# Designing a minibinder for a bacterial long-chain-fatty-acid–CoA ligase

A surface that mixes greasy side chains with charged ones poses a chemical problem: a binder gains by covering nonpolar groups, but pays for every polar group it takes from water and leaves without a partner. Our site, on a bacterial long-chain-fatty-acid–CoA ligase, spreads such a mixture over helices, strands and loops.

The target sequence is: MENDLKQTRWVSQAVMYGDRRPYPVMLITLDEEEIVPWAQAQGIEDTSIAALSRHPQVLELIQGELDRANARYAQVEQVKRFFILDHDLSQETGELTPTLKVKRNVVNEKYAESFSALYG

The starting minibinder, 91 residues long, is: GSPSYLALYPENGKLHTARRVEVEGVKLNLRGEVGSTTLIVEPIFDSKVADEFIKRTKTITVKDPKNFEEAADLAEAFVRENFEKVLKEFQ

A model of the two together, with the target as the first chain:
Amino acid sequence: MENDLKQTRWVSQAVMYGDRRPYPVMLITLDEEEIVPWAQAQGIEDTSIAALSRHPQVLELIQGELDRANARYAQVEQVKRFFILDHDLSQETGELTPTLKVKRNVVNEKYAESFSALYG
Amino acid sequence: GSPSYLALYPENGKLHTARRVEVEGVKLNLRGEVGSTTLIVEPIFDSKVADEFIKRTKTITVKDPKNFEEAADLAEAFVRENFEKVLKEFQ
């Protein structure tokens, strides 16, 4: 699932969460080099990553990518909810390893409130 | 029904959620601060019908939801019940 989303043009990082939870959810970060030109073509005025992370057309775009990825998996494995960060993960903030892999414990702890909110 | 999403994003330093609603091909976003009983309606794409609905409705305040998912469910139900009335005026 995560790799499927990371392969899409619009997505920089995809971090699945949901161990011992009712359903899987996903943290998503946008690929600025891909999403900004797309947003400009849609006529979106504010193309900052922070603004795009909450823009309804970007939410619809990401939902469409998620729907396509979910179709390849059983219902229990399907991601039911997501959120888009207003920034990308980075090595400087300790969220990525030196080999640019996600540090799951760091991300899970740092965004615990956001993950919990996806469960109501 | 159509897939719904619940997405969170920071706005003004607070987490907000969104719920997609599609009625007769018109796509709407219901957006609200986590913990609030009030959601705003916004069009996902340009739509005169959506603009008129939003003008009449302003915001949706739901009564005593148990959590934000229930608030979004109640707001979605409100949209589904009331959007068709506006849509019929444009036919």

All structures and outcomes here come from computation, and none has been measured. Each design adds mutations to the incumbent, the best binder so far, and is compared with it.

## P43I/F45S

The starting binder has no reliable placement on the target, so its contacts are unknown. What happens if P43, in its fourth strand, becomes isoleucine and loop residue F45 becomes serine?

The result is a predicted loss. This design also lacks a reliable placement, so contacts cannot explain why.

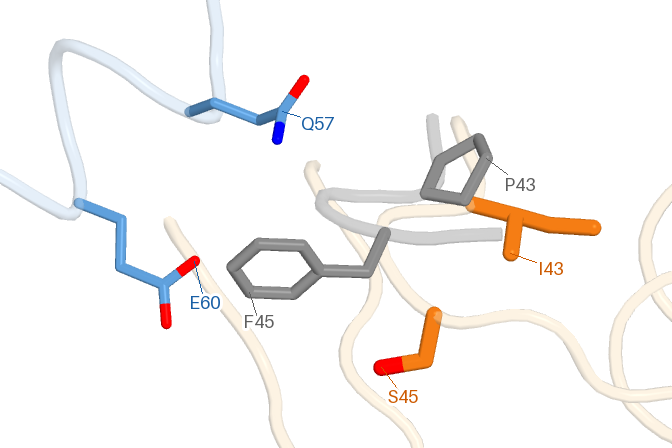
P43I/F45S with target Q57 and E60, showing old side chains in gray, new ones in orange and target residues in blue. The close-ups each come from a single predicted structure, whose polar contacts are dashed; some don't hold up in repeat predictions, and the text doesn't count them.

## A7E/E69K

Does it help to add an acid at A7, in the binder's first strand, while reversing the charge of E69 in its second helix?

The modelled interface deteriorates. With neither binder docked convincingly, we cannot blame a particular charge.

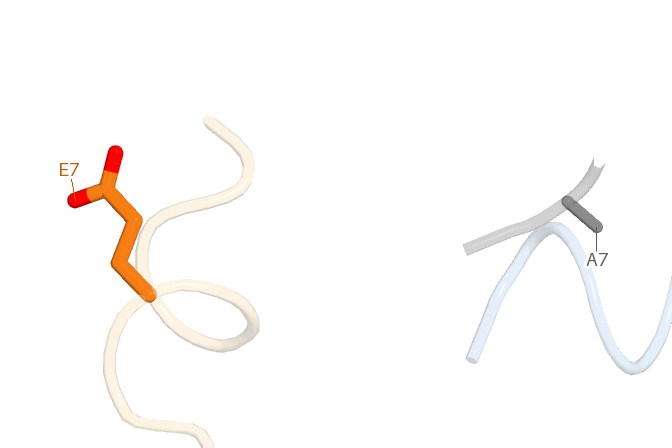
A7E, with the old binder overlaid on the new pose and no target residue close enough to draw.

## L15E/A18D

What about putting acids in place of nonpolar L15 and A18, in the binder's second strand?

A loss is predicted, and the placement stays uncertain. Carboxylates are costly to bury, but no contacts are available to support that explanation.

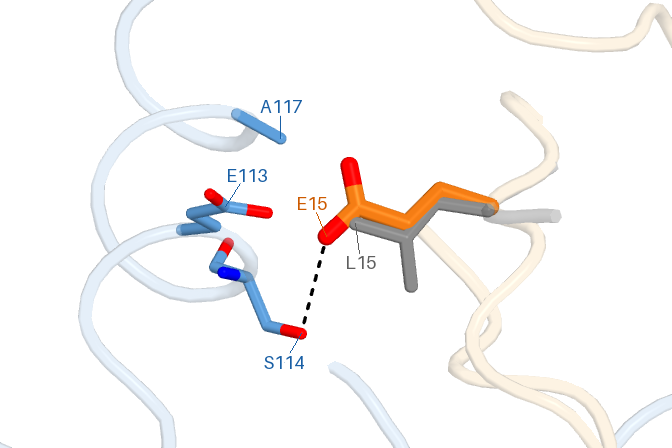
L15E with target E113, S114 and A117.

## L6G/L8F

Suppose the first strand loses its side chain at L6 and gains a ring at L8. Where does the balance fall?

The prediction is about level, and the starting binder stays. Binder G6 only grazes target R81 and F82, while F8 rests against target A117 and L118 and makes backbone hydrogen bonds with F82 and I84. Glycine's flexibility may offset what this strand pairing offers.

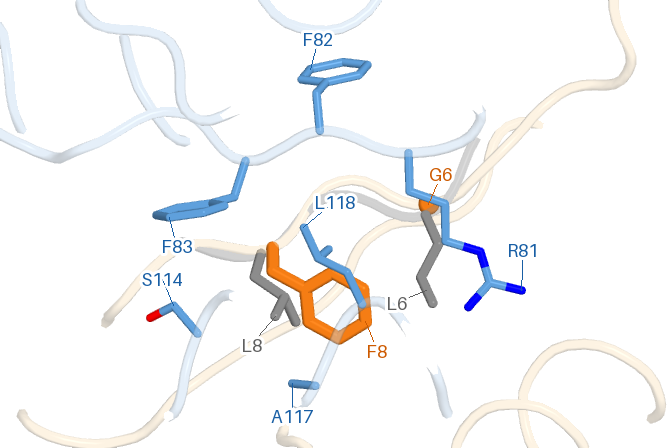
L6G/L8F with target R81, F82, F83, A117 and L118.

## Y5F/A7M

Loop residue Y5 loses its hydroxyl, and A7 grows into methionine. Is a greasier segment any better?

The modelled interface holds about steady, so neither mutation is kept. Binder F5 meets target Q63 and F82, and M7 meets target L59, but this packing apparently adds little.

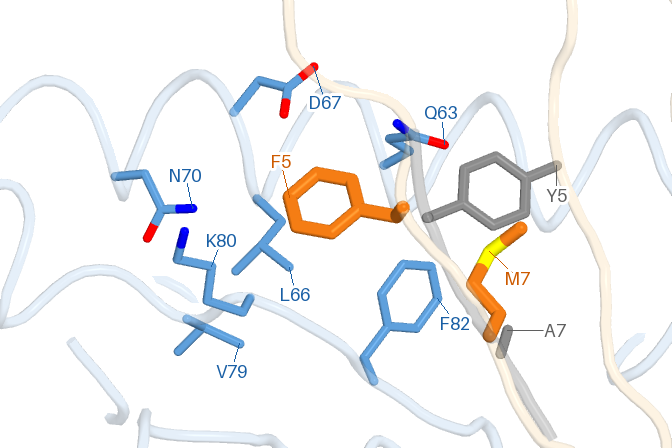
Y5F/A7M with target Q63, L66, D67 and F82.

## Y9F/F45Y

Now Y9, in the first strand, gives up a hydroxyl, and F45 acquires one. Can such small changes matter?

They bring a predicted gain, and this design becomes the incumbent. Binder F9 lies against target R54 and L59, and Y45 against target Q57. A bare ring plausibly suits leucine and arginine's hydrocarbon stem, while tyrosine suits a polar neighbour, though the credit belongs to the pair.

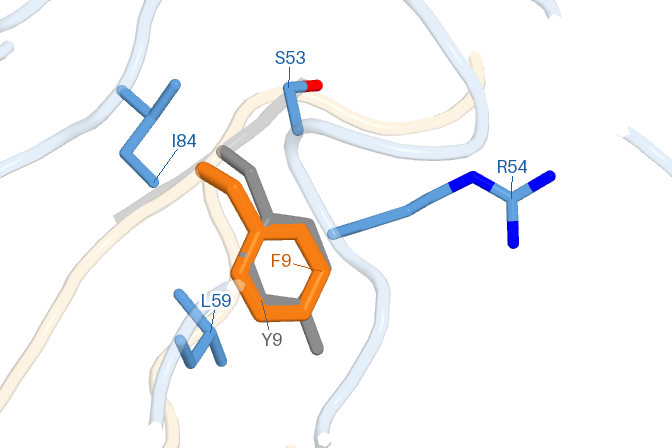
Y9F with target S53, R54, L59 and I84.

## L6K/E11D

In the incumbent's first strand, L6 leans on target R81, and E11 forms a salt bridge with target R54. How do a lysine and a shorter acid fare?

The predicted loss is large, and the binder no longer docks reliably. Lysine may repel R81, and aspartate may fall short of R54 despite keeping the charge.

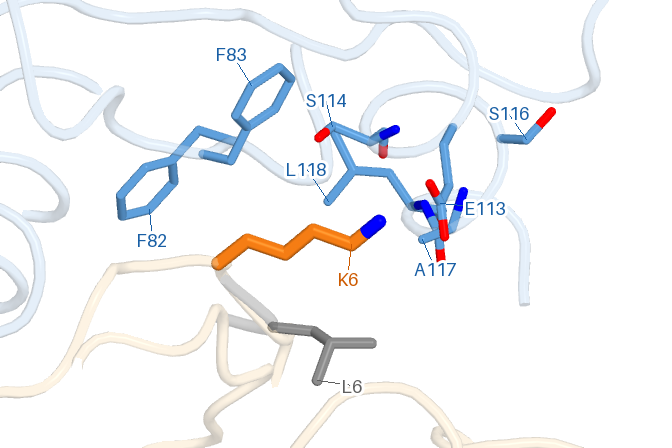
L6K overlaid on the earlier pose, with target F82, F83, A117 and L118.

## Y5D/F9E

Binder Y5 touches target Q63 and F82, while F9 touches target R54 and L59. With an arginine nearby, can acids replace these rings?

The modelled interface deteriorates sharply, leaving no dependable placement. Any attraction to R54 probably fails to repay the lost aromatic packing.

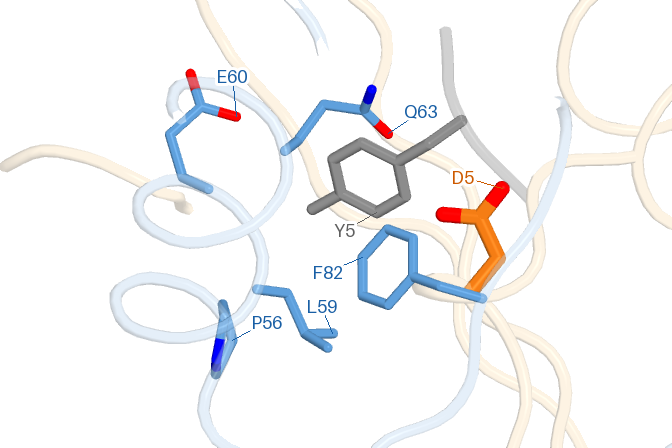
Y5D overlaid on the earlier pose, with target L59, E60, Q63 and F82.

## N29Y/E42V

N29 and E42, in the binder's third and fourth strands, both sit against target P56. Would that proline prefer more hydrophobic neighbours?

This pair gives a large predicted loss and an uncertain placement. Tyrosine may be too bulky or valine too short, but the contacts do not settle it.

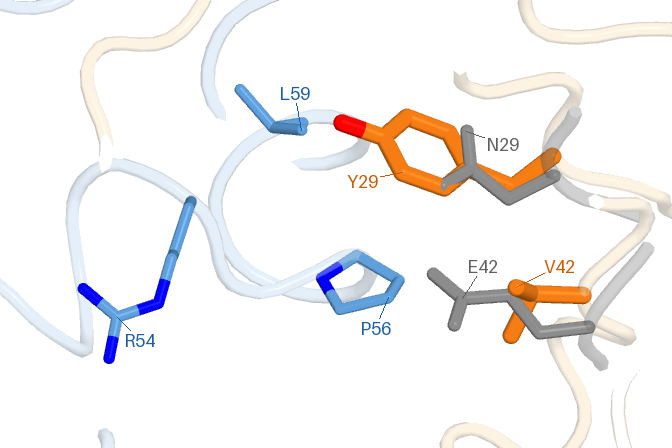
N29Y/E42V with target R54, P56 and L59.

## Y5I/F9E

What if Y5, beside target Q63 and F82, becomes nonpolar isoleucine, while F9, beside target R54 and L59, again becomes glutamate?

Once more the modelled interface deteriorates badly, and no clear docking survives. F9E is common to both losses, which casts suspicion on an acid beside L59, although both designs also remove Y5.

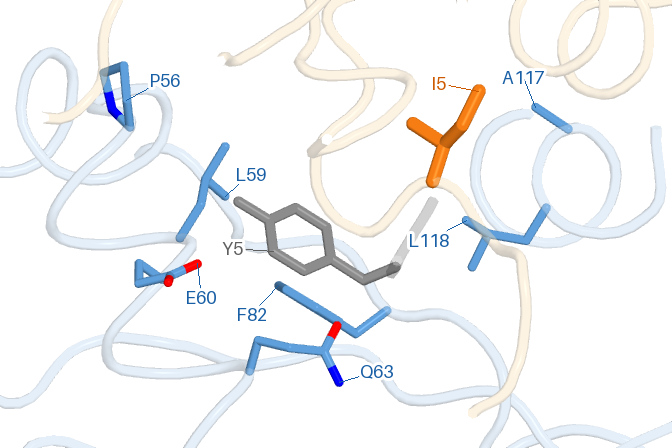
Y5I overlaid on the earlier pose, with target L59, E60, Q63 and F82.

## L15I/A18P

In the binder's second strand, L15 contacts target E113 and S114, and A18 just brushes target L59. What do isoleucine and proline do here?

They cause a steep predicted loss, with no trustworthy placement. Proline lacks the amide hydrogen used in strand pairing, so it may disturb the binder's own sheet. Isoleucine's different branching could also contribute.

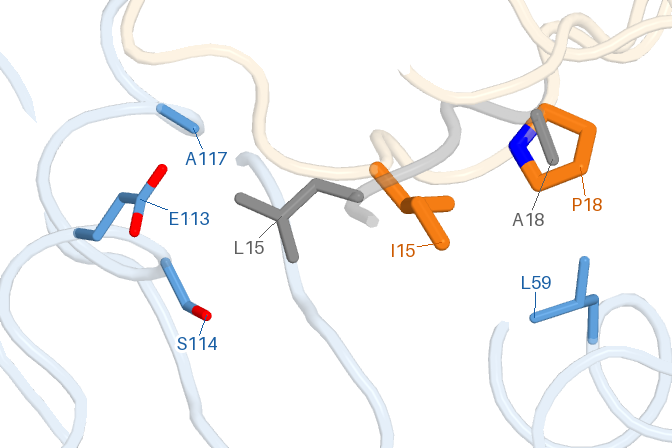
L15I/A18P overlaid on the earlier pose, with target L59, E113, S114 and A117.

## P3S/L6F

The binder's loop residue P3 has no lasting contact with the target, while L6 rests on target R81. What follows from a looser loop and an aromatic ring?

The modelled interface improves, and both mutations pass into a new incumbent. S3 finds no steady partner, but F6 settles against target L59 and F82. Elsewhere, binder F9, N67 and F68 let go of target L59, G120 and L118, respectively. The new ring's packing may outweigh those losses, though its effect cannot be separated from serine's.

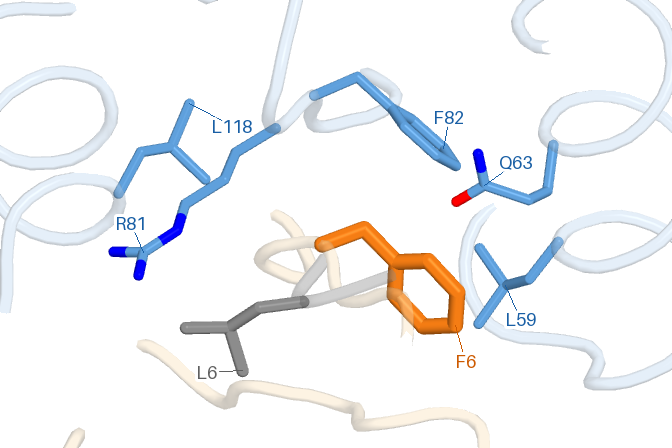
L6F with target L59, Q63, R81, F82 and L118.

## F6W/A7K

F6 now covers target L59 and F82, and A7 lightly touches target F82, F83 and I84. Are larger side chains welcome at these binder positions?

A heavy loss is predicted, and the docking becomes uncertain. Tryptophan may overfill the space, while lysine would bring charge to a hydrophobic strand.

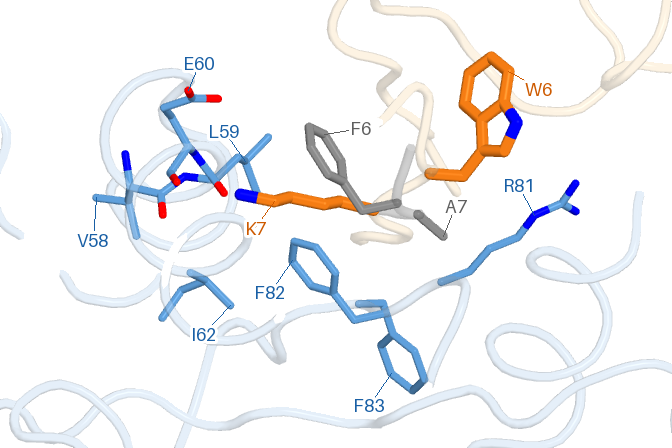
F6W/A7K overlaid on the earlier pose, with target L59, R81, F82 and F83.

## F9Y/Y45M

In this incumbent, F9 lies against target F83, L85 and D86, and Y45 against target Q57 and E60. What if position 9 regains its hydroxyl and position 45 becomes methionine?

The modelled interface deteriorates greatly, with no reliable placement left. The hydroxyl may be costly to bury, and methionine may be a poorer partner for glutamine and glutamate.

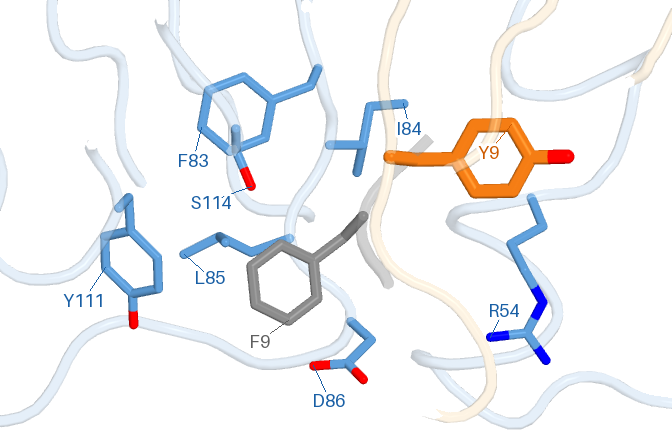
F9Y overlaid on the earlier pose, with target F83, I84, L85 and D86.

## Y5S/P10V

Binder Y5 now leans on target R81, and P10, in the first strand, scarcely reaches target D86. How does the design respond to serine and valine?

The predicted gain is large, making this the incumbent, and the binder shifts on the target. S5 hydrogen-bonds to target Q63 and D67 and nestles against L66 and F82. V10 contacts target F83 and L85 and pairs its backbone with I84. Binder F6 gains backbone hydrogen bonds to target K80 and F82, and F9 returns to target L59.

Valine favors strands and restores an amide hydrogen, which probably helps extend the pairing, while serine may fit where tyrosine cannot. Neither is tested alone.

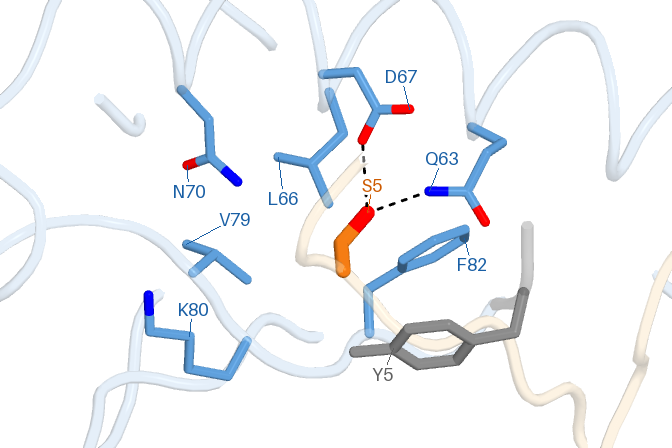
Y5S, with the old binder overlaid on the new pose, beside target Q63, L66, D67 and F82.

## F6L/L8F

Binder F6 pairs with the backbone of target K80 and F82 and rests on R81. Binder L8 pairs with target F82 and I84 and touches F83 and L118. Can the two side chains trade places?

The swap brings a large predicted loss. F8 keeps its pairing and packing, adding target R81 and F82, and binder L15 reaches target A117. But L6 makes no steady contact, and S5 loses its backbone bond to target Q63, its bond to D67 and its contact with L66. Since L8F also appears in an earlier, roughly neutral design, the likelier cause is that F6 helps hold this end of the strand down.

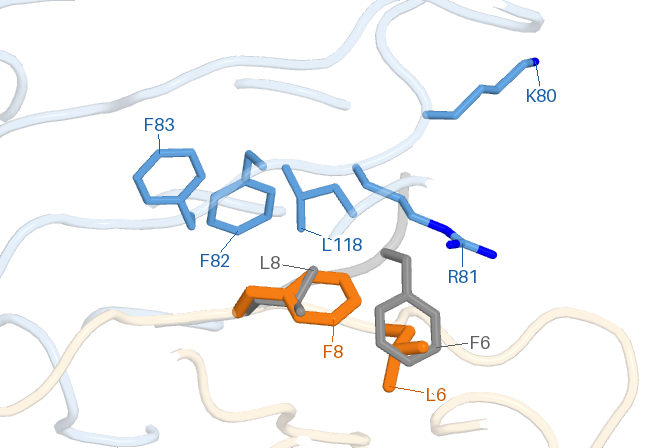
F6L/L8F with target K80, R81, F82, F83 and L118.

## What this target wants

The best design overall carries P3S/Y5S/L6F/Y9F/P10V/F45Y, with a confidently modelled interface and a large predicted gain over the start.

Its sequence is: GSSSSFALFVENGKLHTARRVEVEGVKLNLRGEVGSTTLIVEPIYDSKVADEFIKRTKTITVKDPKNFEEAADLAEAFVRENFEKVLKEFQ

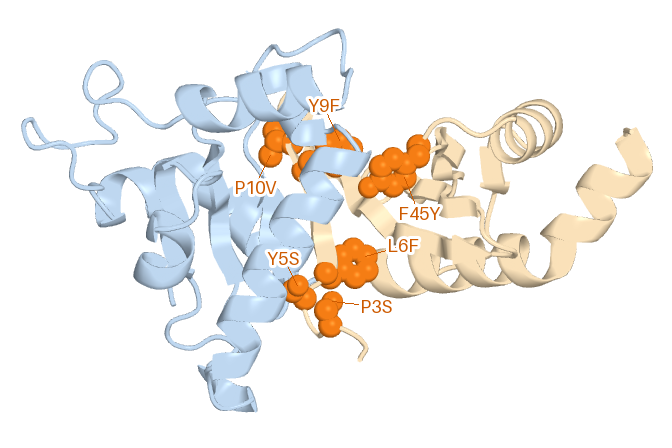
The final complex, with the target pale blue, the binder pale orange and side chains that differ from the start as orange spheres.

The predictions favor a binder strand that pairs with the backbone of target K80, F82 and I84 through positions 6, 8 and 10, carrying phenylalanine, leucine and valine. They also favor a small hydrogen-bonding residue at binder position 5, facing target Q63 and D67, and a nonpolar ring at position 9, against target R54 and L59. Binder L15 and F68 add hydrophobic cover around target L118.

Polar partners complete the modelled interface. Binder E11, R20 and E69 form salt bridges with target R54, E60 and R81, respectively, and binder Y45 hydrogen-bonds to target E60.

Because the mutations come in pairs, the warnings are tentative. The predictions disfavor charge at binder positions 6, 7 and 9, tryptophan at 6, a shortened acid at 11, proline at 10 or 18, and tyrosine with valine beside target P56. Extra side-chain packing appears a poor trade when it comes at the cost of hydrogen bonds along the paired strand.